# Refining an antibody against CyaY

The antibody Fv studied here covers a β-sheet face of the iron-sulfur cluster assembly protein CyaY from *Buchnera aphidicola*, along with nearby loops and part of the N-terminal helix. This surface mixes hydrophobic, polar and charged side chains. All structures and binding effects below are computed, and however plausible, none has been measured.

Target sequence: MHDIMFHKKIKKTLSTIEEVLNNNNKNIDFDYLLLDNMLEITFSNNKKIILTSQIFLKQLWIATSNQGYHLLYKKRTWICIRSKKTIKKILKKEFFIQTNYLFKLNLLNNI

Starting antibody: VH: QVQLQQSGSELVRPGASVKLSCKASGYTYTSDILHWVKQRPGQGLEWIGTIFSFFGLIYYDEKFKNKATLTVDTSSSTAFMQLSSLTSEDSAVYFCTRPFRKRRSKVARIYWGQGTLVTVSA VL: QAVVTQESALTTSPGETVTLTCRSSTGAVGEYYSVNWVQEKPDHFFTGLIGDTTTRYPGVPARFSGSLIGHKAALTITGAQTEDESVYFCALVLSSRKVFGGGTKLTVL

Residues are numbered sequentially along each chain, with no antibody numbering scheme. Each variant is built on and compared with the incumbent, the best design so far.

## 1. Heavy-chain Y59D

Heavy-chain Y59, in CDR-H2, hydrogen-bonds to target T52. With aspartate there, predicted binding is reduced, and the starting design remains the incumbent.

D59 makes no lasting contact, and light-chain S95 shifts from target S53 and I55 toward T52. Aspartate can form hydrogen bonds but is probably too short to replace the tyrosine's.

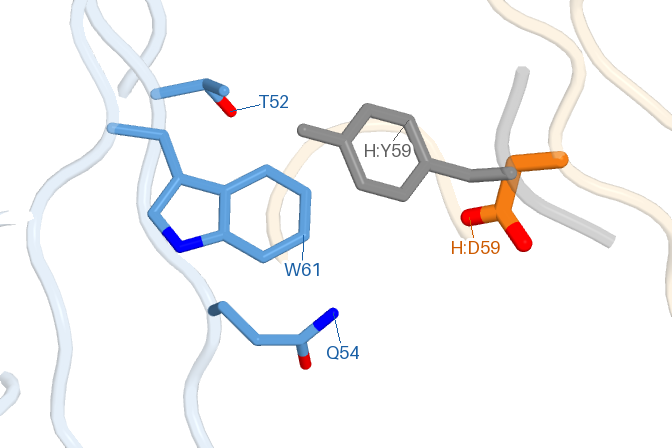
Heavy-chain Y59D near target T52, Q54 and W61, with the old side chain gray, the new one orange and target residues blue. Throughout, dashed lines are the polar contacts of just the one model drawn; the text goes by what most predictions agree on, which may be fewer bonds.

## 2. Light-chain S34T + R97Y

Light-chain S34, in CDR-L1, hydrogen-bonds to target N37, while R97, in CDR-L3, has no persistent partner. The modelled interface improves, and both changes enter the incumbent.

T34 packs against target K11. Y97 hydrogen-bonds to target Q54 and lies against Q54, I55 and F56, while heavy-chain L57 and Y59 gain contacts with target W61 and S53, respectively. An aromatic ring plausibly suits the hydrophobic I55–F56 loop better than arginine, though the credit cannot be divided between the changes.

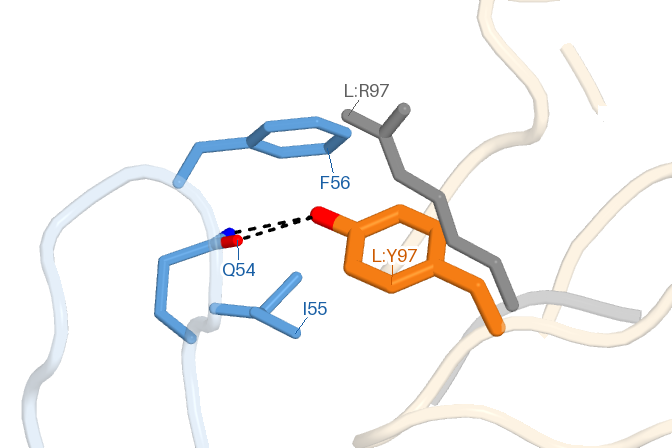
Light-chain R97Y beside target Q54, I55 and F56.

## 3. Heavy-chain Y29W + light-chain Y97I

Heavy-chain Y29, in CDR-H1, packs against and hydrogen-bonds to target T42; light-chain Y97 covers target Q54, I55 and F56. This variant is expected to be a weaker binder and is set aside.

W29 loses hold of T42, and I97 only grazes I55. Either loss could matter, since each removes a tyrosine that supplied both packing and a hydrogen bond.

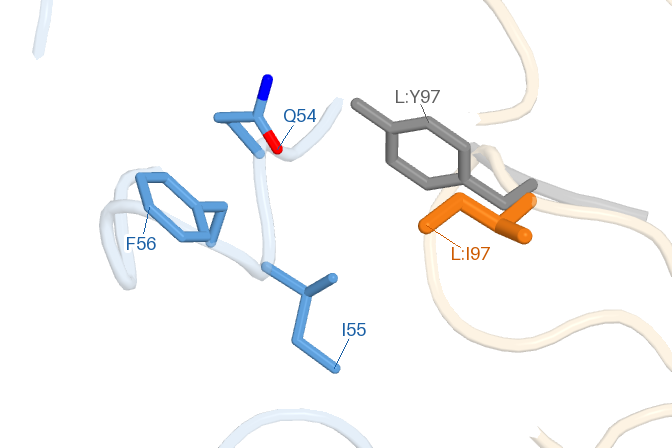
Light-chain Y97I with target Q54, I55 and F56.

## 4. Heavy-chain L57D + light-chain E31R

Heavy-chain L57 rests against target W61, and light-chain E31 forms a salt bridge with target K8. The modelled interface deteriorates sharply, so the incumbent stays.

D57 no longer engages the target, and R31 merely brushes target I4. A carboxylate is a poor substitute for leucine against tryptophan, and arginine could repel K8, but their separate costs are unknown.

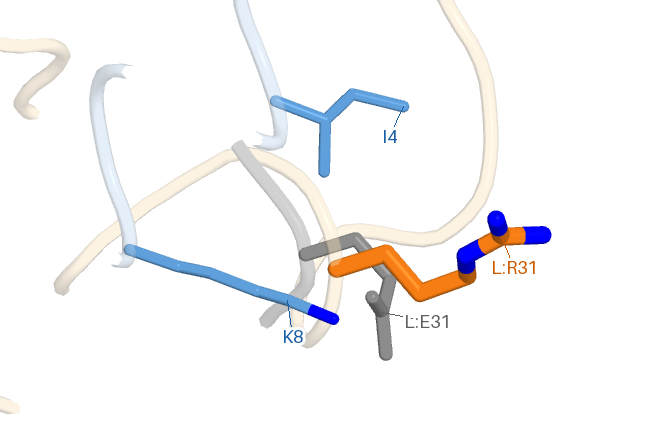
Light-chain E31R near target I4 and K8.

## 5. Light-chain Y57E

Light-chain Y57, in CDR-L2, packs against target L35. Predicted binding is reduced by the glutamate, which is not kept.

E57 finds no stable partner, and some contacts with target S53, Q54 and I55 also go. The leucine probably favors a ring's nonpolar surface over a charged group.

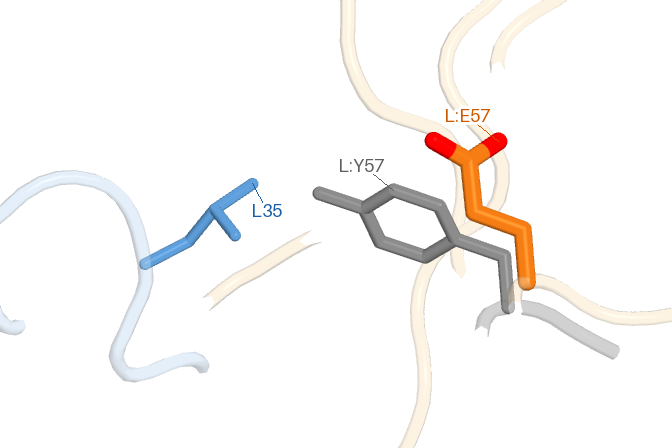
Light-chain Y57E beside target L35.

## 6. Light-chain K98V

Light-chain K98, in CDR-L3, lies against target D36 and forms a salt bridge with it. Valine is expected to make a much weaker binder, and lysine stays.

V98 loses the contact. Light-chain T34 picks up D36, but CDR-H2 loses contacts with target T52 and W61. The salt bridge may therefore help position the antibody as a whole.

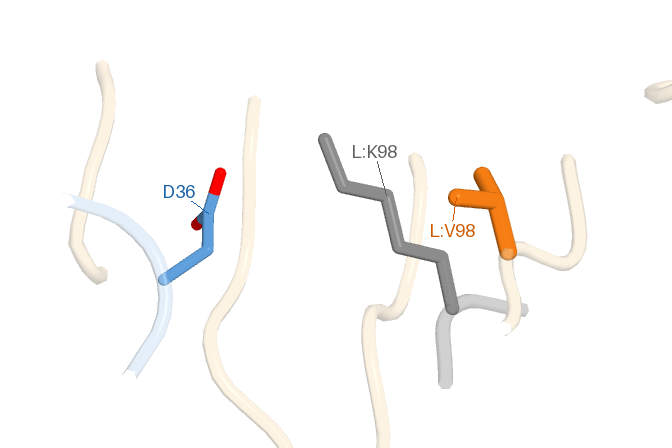
Light-chain K98V beside target D36.

## 7. Heavy-chain Y59E

In the incumbent, heavy-chain Y59 packs against target T52, S53 and W61 and hydrogen-bonds to T52 and the S53 backbone. Here predicted binding is greatly reduced, and the change is dropped.

E59 only skims target Q54. Since both acids fare worse than tyrosine, extra length is apparently not enough: the site seems to favor an uncharged ring with a hydroxyl.

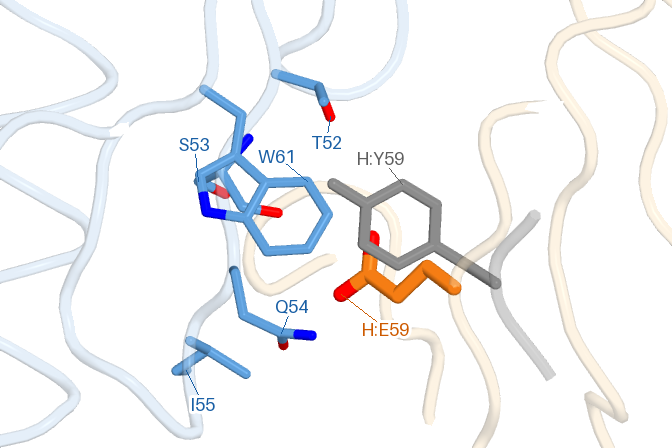
Heavy-chain Y59E among target T52, S53, Q54, I55 and W61.

## 8. Light-chain E31D

This change shortens light-chain E31, the salt-bridge partner of target K8. Predicted binding is essentially unchanged, and the incumbent is retained.

D31 gives up the bridge and packs against target I4. The bridge thus looks dispensable, at least while the position remains acidic.

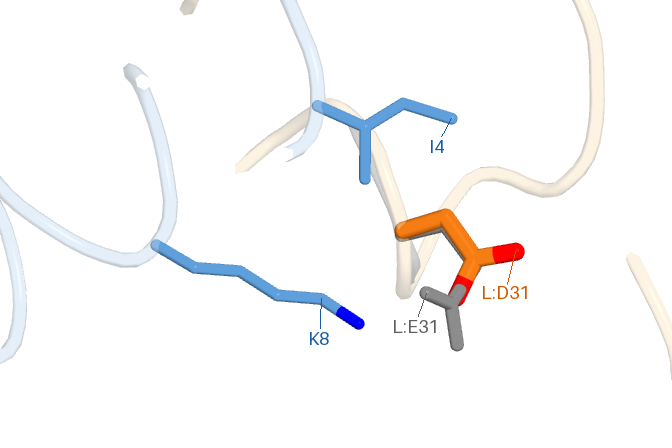
Light-chain E31D near target I4 and K8.

## 9. Light-chain S95G + S96P

Light-chain S95 hydrogen-bonds to target N37, S53 and I55 and packs against I55; S96 hydrogen-bonds to the target's S53 backbone. The modelled interface deteriorates markedly, and both serines stay.

G95 and P96 make only glancing contacts, and CDR-H2 loses contacts with target T52 and W61. Both changes remove a hydroxyl and alter backbone flexibility, so either could disrupt this hydrogen-bond network.

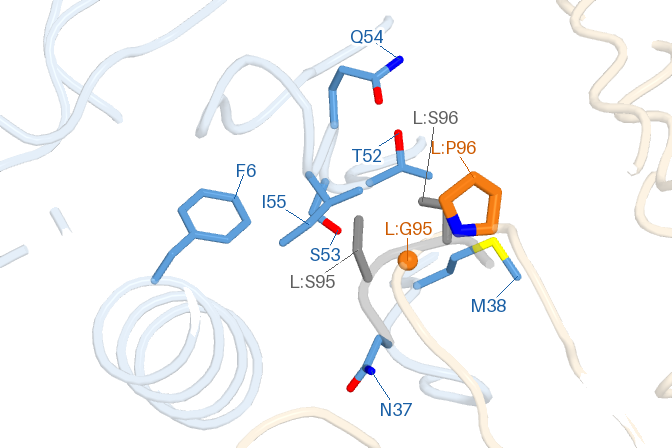
Light-chain S95G + S96P among target F6, N37, M38, T52, S53, Q54 and I55.

## 10. Heavy-chain F55I + light-chain Y32Q

Heavy-chain F55 packs against target A63, and light-chain Y32 against target I4. The variant is expected to bind about as well as the incumbent and does not replace it.

Heavy-chain I55 touches target I50 and A63, while Q32 still meets I4. Neither ring appears essential, although opposing effects could be cancelling.

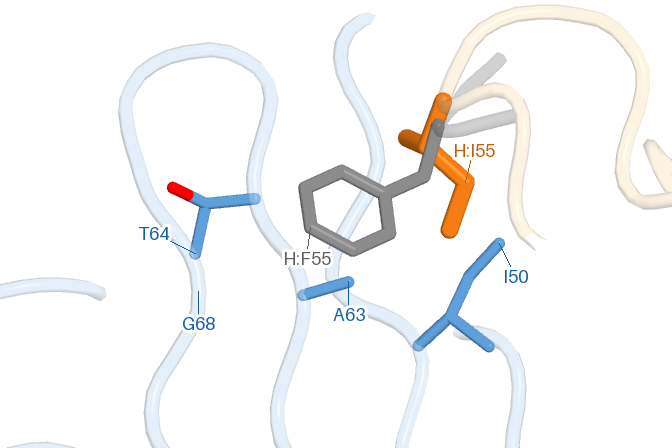
Heavy-chain F55I near target I50, A63, T64 and G68.

## 11. Light-chain S96L

Light-chain S96 hydrogen-bonds to the backbone of target S53. Leucine leaves predicted binding greatly reduced and is discarded.

L96 packs against target T52, while heavy-chain Y59 loses T52 and heavy-chain L57 loses target W61. Besides forfeiting a hydrogen bond, the larger side chain probably crowds out its heavy-chain neighbors.

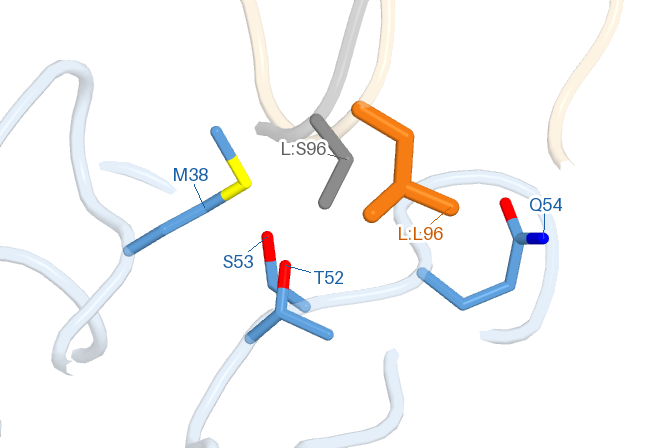
Light-chain S96L near target M38, T52, S53 and Q54.

## 12. Heavy-chain F55L + light-chain Y97F

Heavy-chain F55 touches target A63; light-chain Y97 packs along target Q54, I55 and F56 and hydrogen-bonds to Q54. A much weaker binder is predicted, so neither change is kept.

L55 meets target I50 and A63, as isoleucine does in variant 10. F97 retains target I55 and F56 but loses Q54. The missing hydroxyl is a reasonable suspect, though leucine's shape could also contribute.

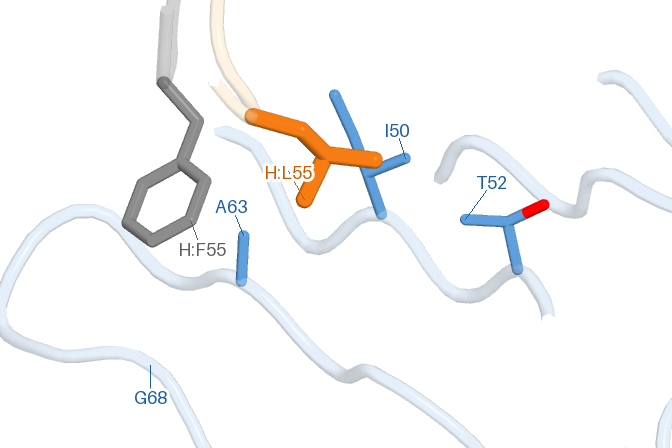
Heavy-chain F55L near target I50, T52, A63 and G68.

## 13. Heavy-chain D32S

Heavy-chain D32, in CDR-H1, packs against target K48 and I50. Its backbone hydrogen-bonds to target E40, with the two negative side chains close together. With serine, predicted binding is improved, giving a new incumbent.

S32 keeps the backbone bond and the K48 contact, and adds a side-chain hydrogen bond to E40. The gain probably comes from exchanging repulsion for a hydrogen-bond donor.

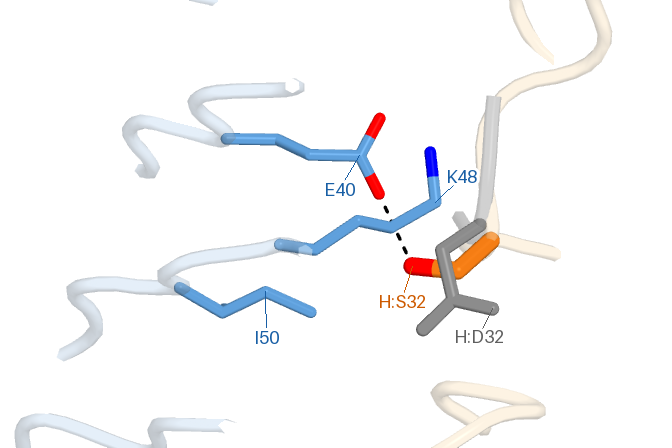
Heavy-chain D32S near target E40, K48 and I50.

## 14. Heavy-chain F54D + light-chain Y32L

Heavy-chain F54 lies against target K48, and light-chain Y32 against target I4. The pair is expected to give a stronger binder, and both changes are carried forward.

D54 keeps the packing and adds a salt bridge to K48. L32 packs against target D3 and I4, with a backbone hydrogen bond to H7. Charge pairing and a closer fit to the helix are both plausible causes, and neither is tested alone.

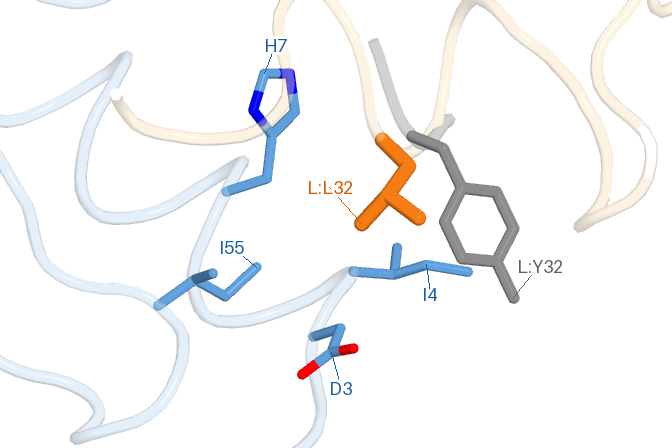
Light-chain Y32L near target D3, I4, H7 and I55.

## 15. Light-chain S96D

Light-chain S96 still hydrogen-bonds to the target's S53 backbone. The modelled interface deteriorates with aspartate, leaving the incumbent in place.

D96 instead packs against target Q54 and bonds to the I55 backbone, while light-chain S95 shifts from I55 toward target M38 and T52. Together with the leucine result, this suggests that serine's small size and hydroxyl both suit the site.

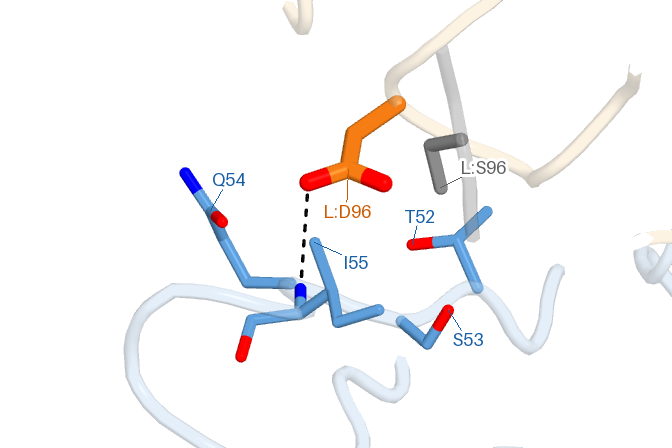
Light-chain S96D near target T52, S53, Q54 and I55.

## 16. Heavy-chain I33Y + light-chain V93A

Heavy-chain I33 lightly contacts target L33, M38, E40 and I50. Light-chain V93 packs against target D36 and makes a backbone hydrogen bond to N37. Predicted binding is greatly reduced, and the incumbent stands.

Y33 packs against L33 and M38. A93 keeps D36 but loses the N37 bond, and the salt bridge from heavy-chain D54 to target K48 disappears. The tyrosine may wedge the surfaces apart, or alanine may loosen CDR-L3; this variant cannot distinguish the two.

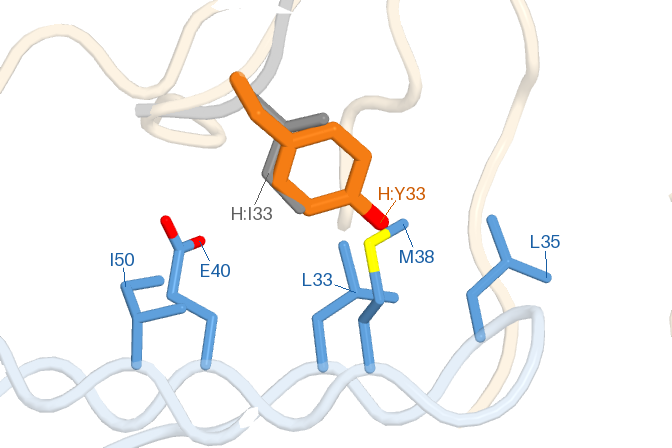
Heavy-chain I33Y among target L33, L35, M38, E40 and I50.

## The resulting design

The best design is variant 14, carrying heavy-chain D32S + F54D and light-chain Y32L + S34T + R97Y. It is expected to be a far stronger binder than the starting antibody, and its interface is modelled with confidence.

Final antibody: VH: QVQLQQSGSELVRPGASVKLSCKASGYTYTSSILHWVKQRPGQGLEWIGTIFSDFGLIYYDEKFKNKATLTVDTSSSTAFMQLSSLTSEDSAVYFCTRPFRKRRSKVARIYWGQGTLVTVSA VL: QAVVTQESALTTSPGETVTLTCRSSTGAVGELYTVNWVQEKPDHFFTGLIGDTTTRYPGVPARFSGSLIGHKAALTITGAQTEDESVYFCALVLSSYKVFGGGTKLTVL

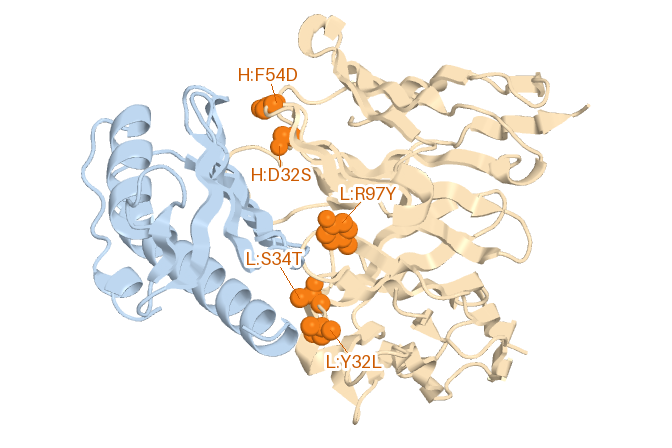
The whole final complex, with the target pale blue, the antibody pale orange and side chains that differ from the start as orange spheres.

## What this target wants from a binder

Around target T52–F56, the predictions favor tyrosine at heavy-chain 59 and serine at light-chain 96. Paired changes also support serine at light-chain 95, tyrosine at light-chain 97 and leucine at heavy-chain 57. Elsewhere on the sheet, nonpolar contacts come from heavy-chain F52 and F55 around target I50, and light-chain Y57 is preferred over an acid near target L35.

The models also favor matching local charge: lysine at light-chain 98 for target D36, a small neutral donor at heavy-chain 32 for target E40, and probably an acid at heavy-chain 54 for target K48. CDR-H3 arginines engage target D29 and D31, but no variant tests them. Light-chain 31 and 32, facing the helix, appear more tolerant.

The predictions argue against acids beside target E40 or in place of the tyrosines at heavy-chain 59 and light-chain 57, and against extra bulk at light-chain 96. A new contact is unlikely to help if it displaces those its neighbors already make.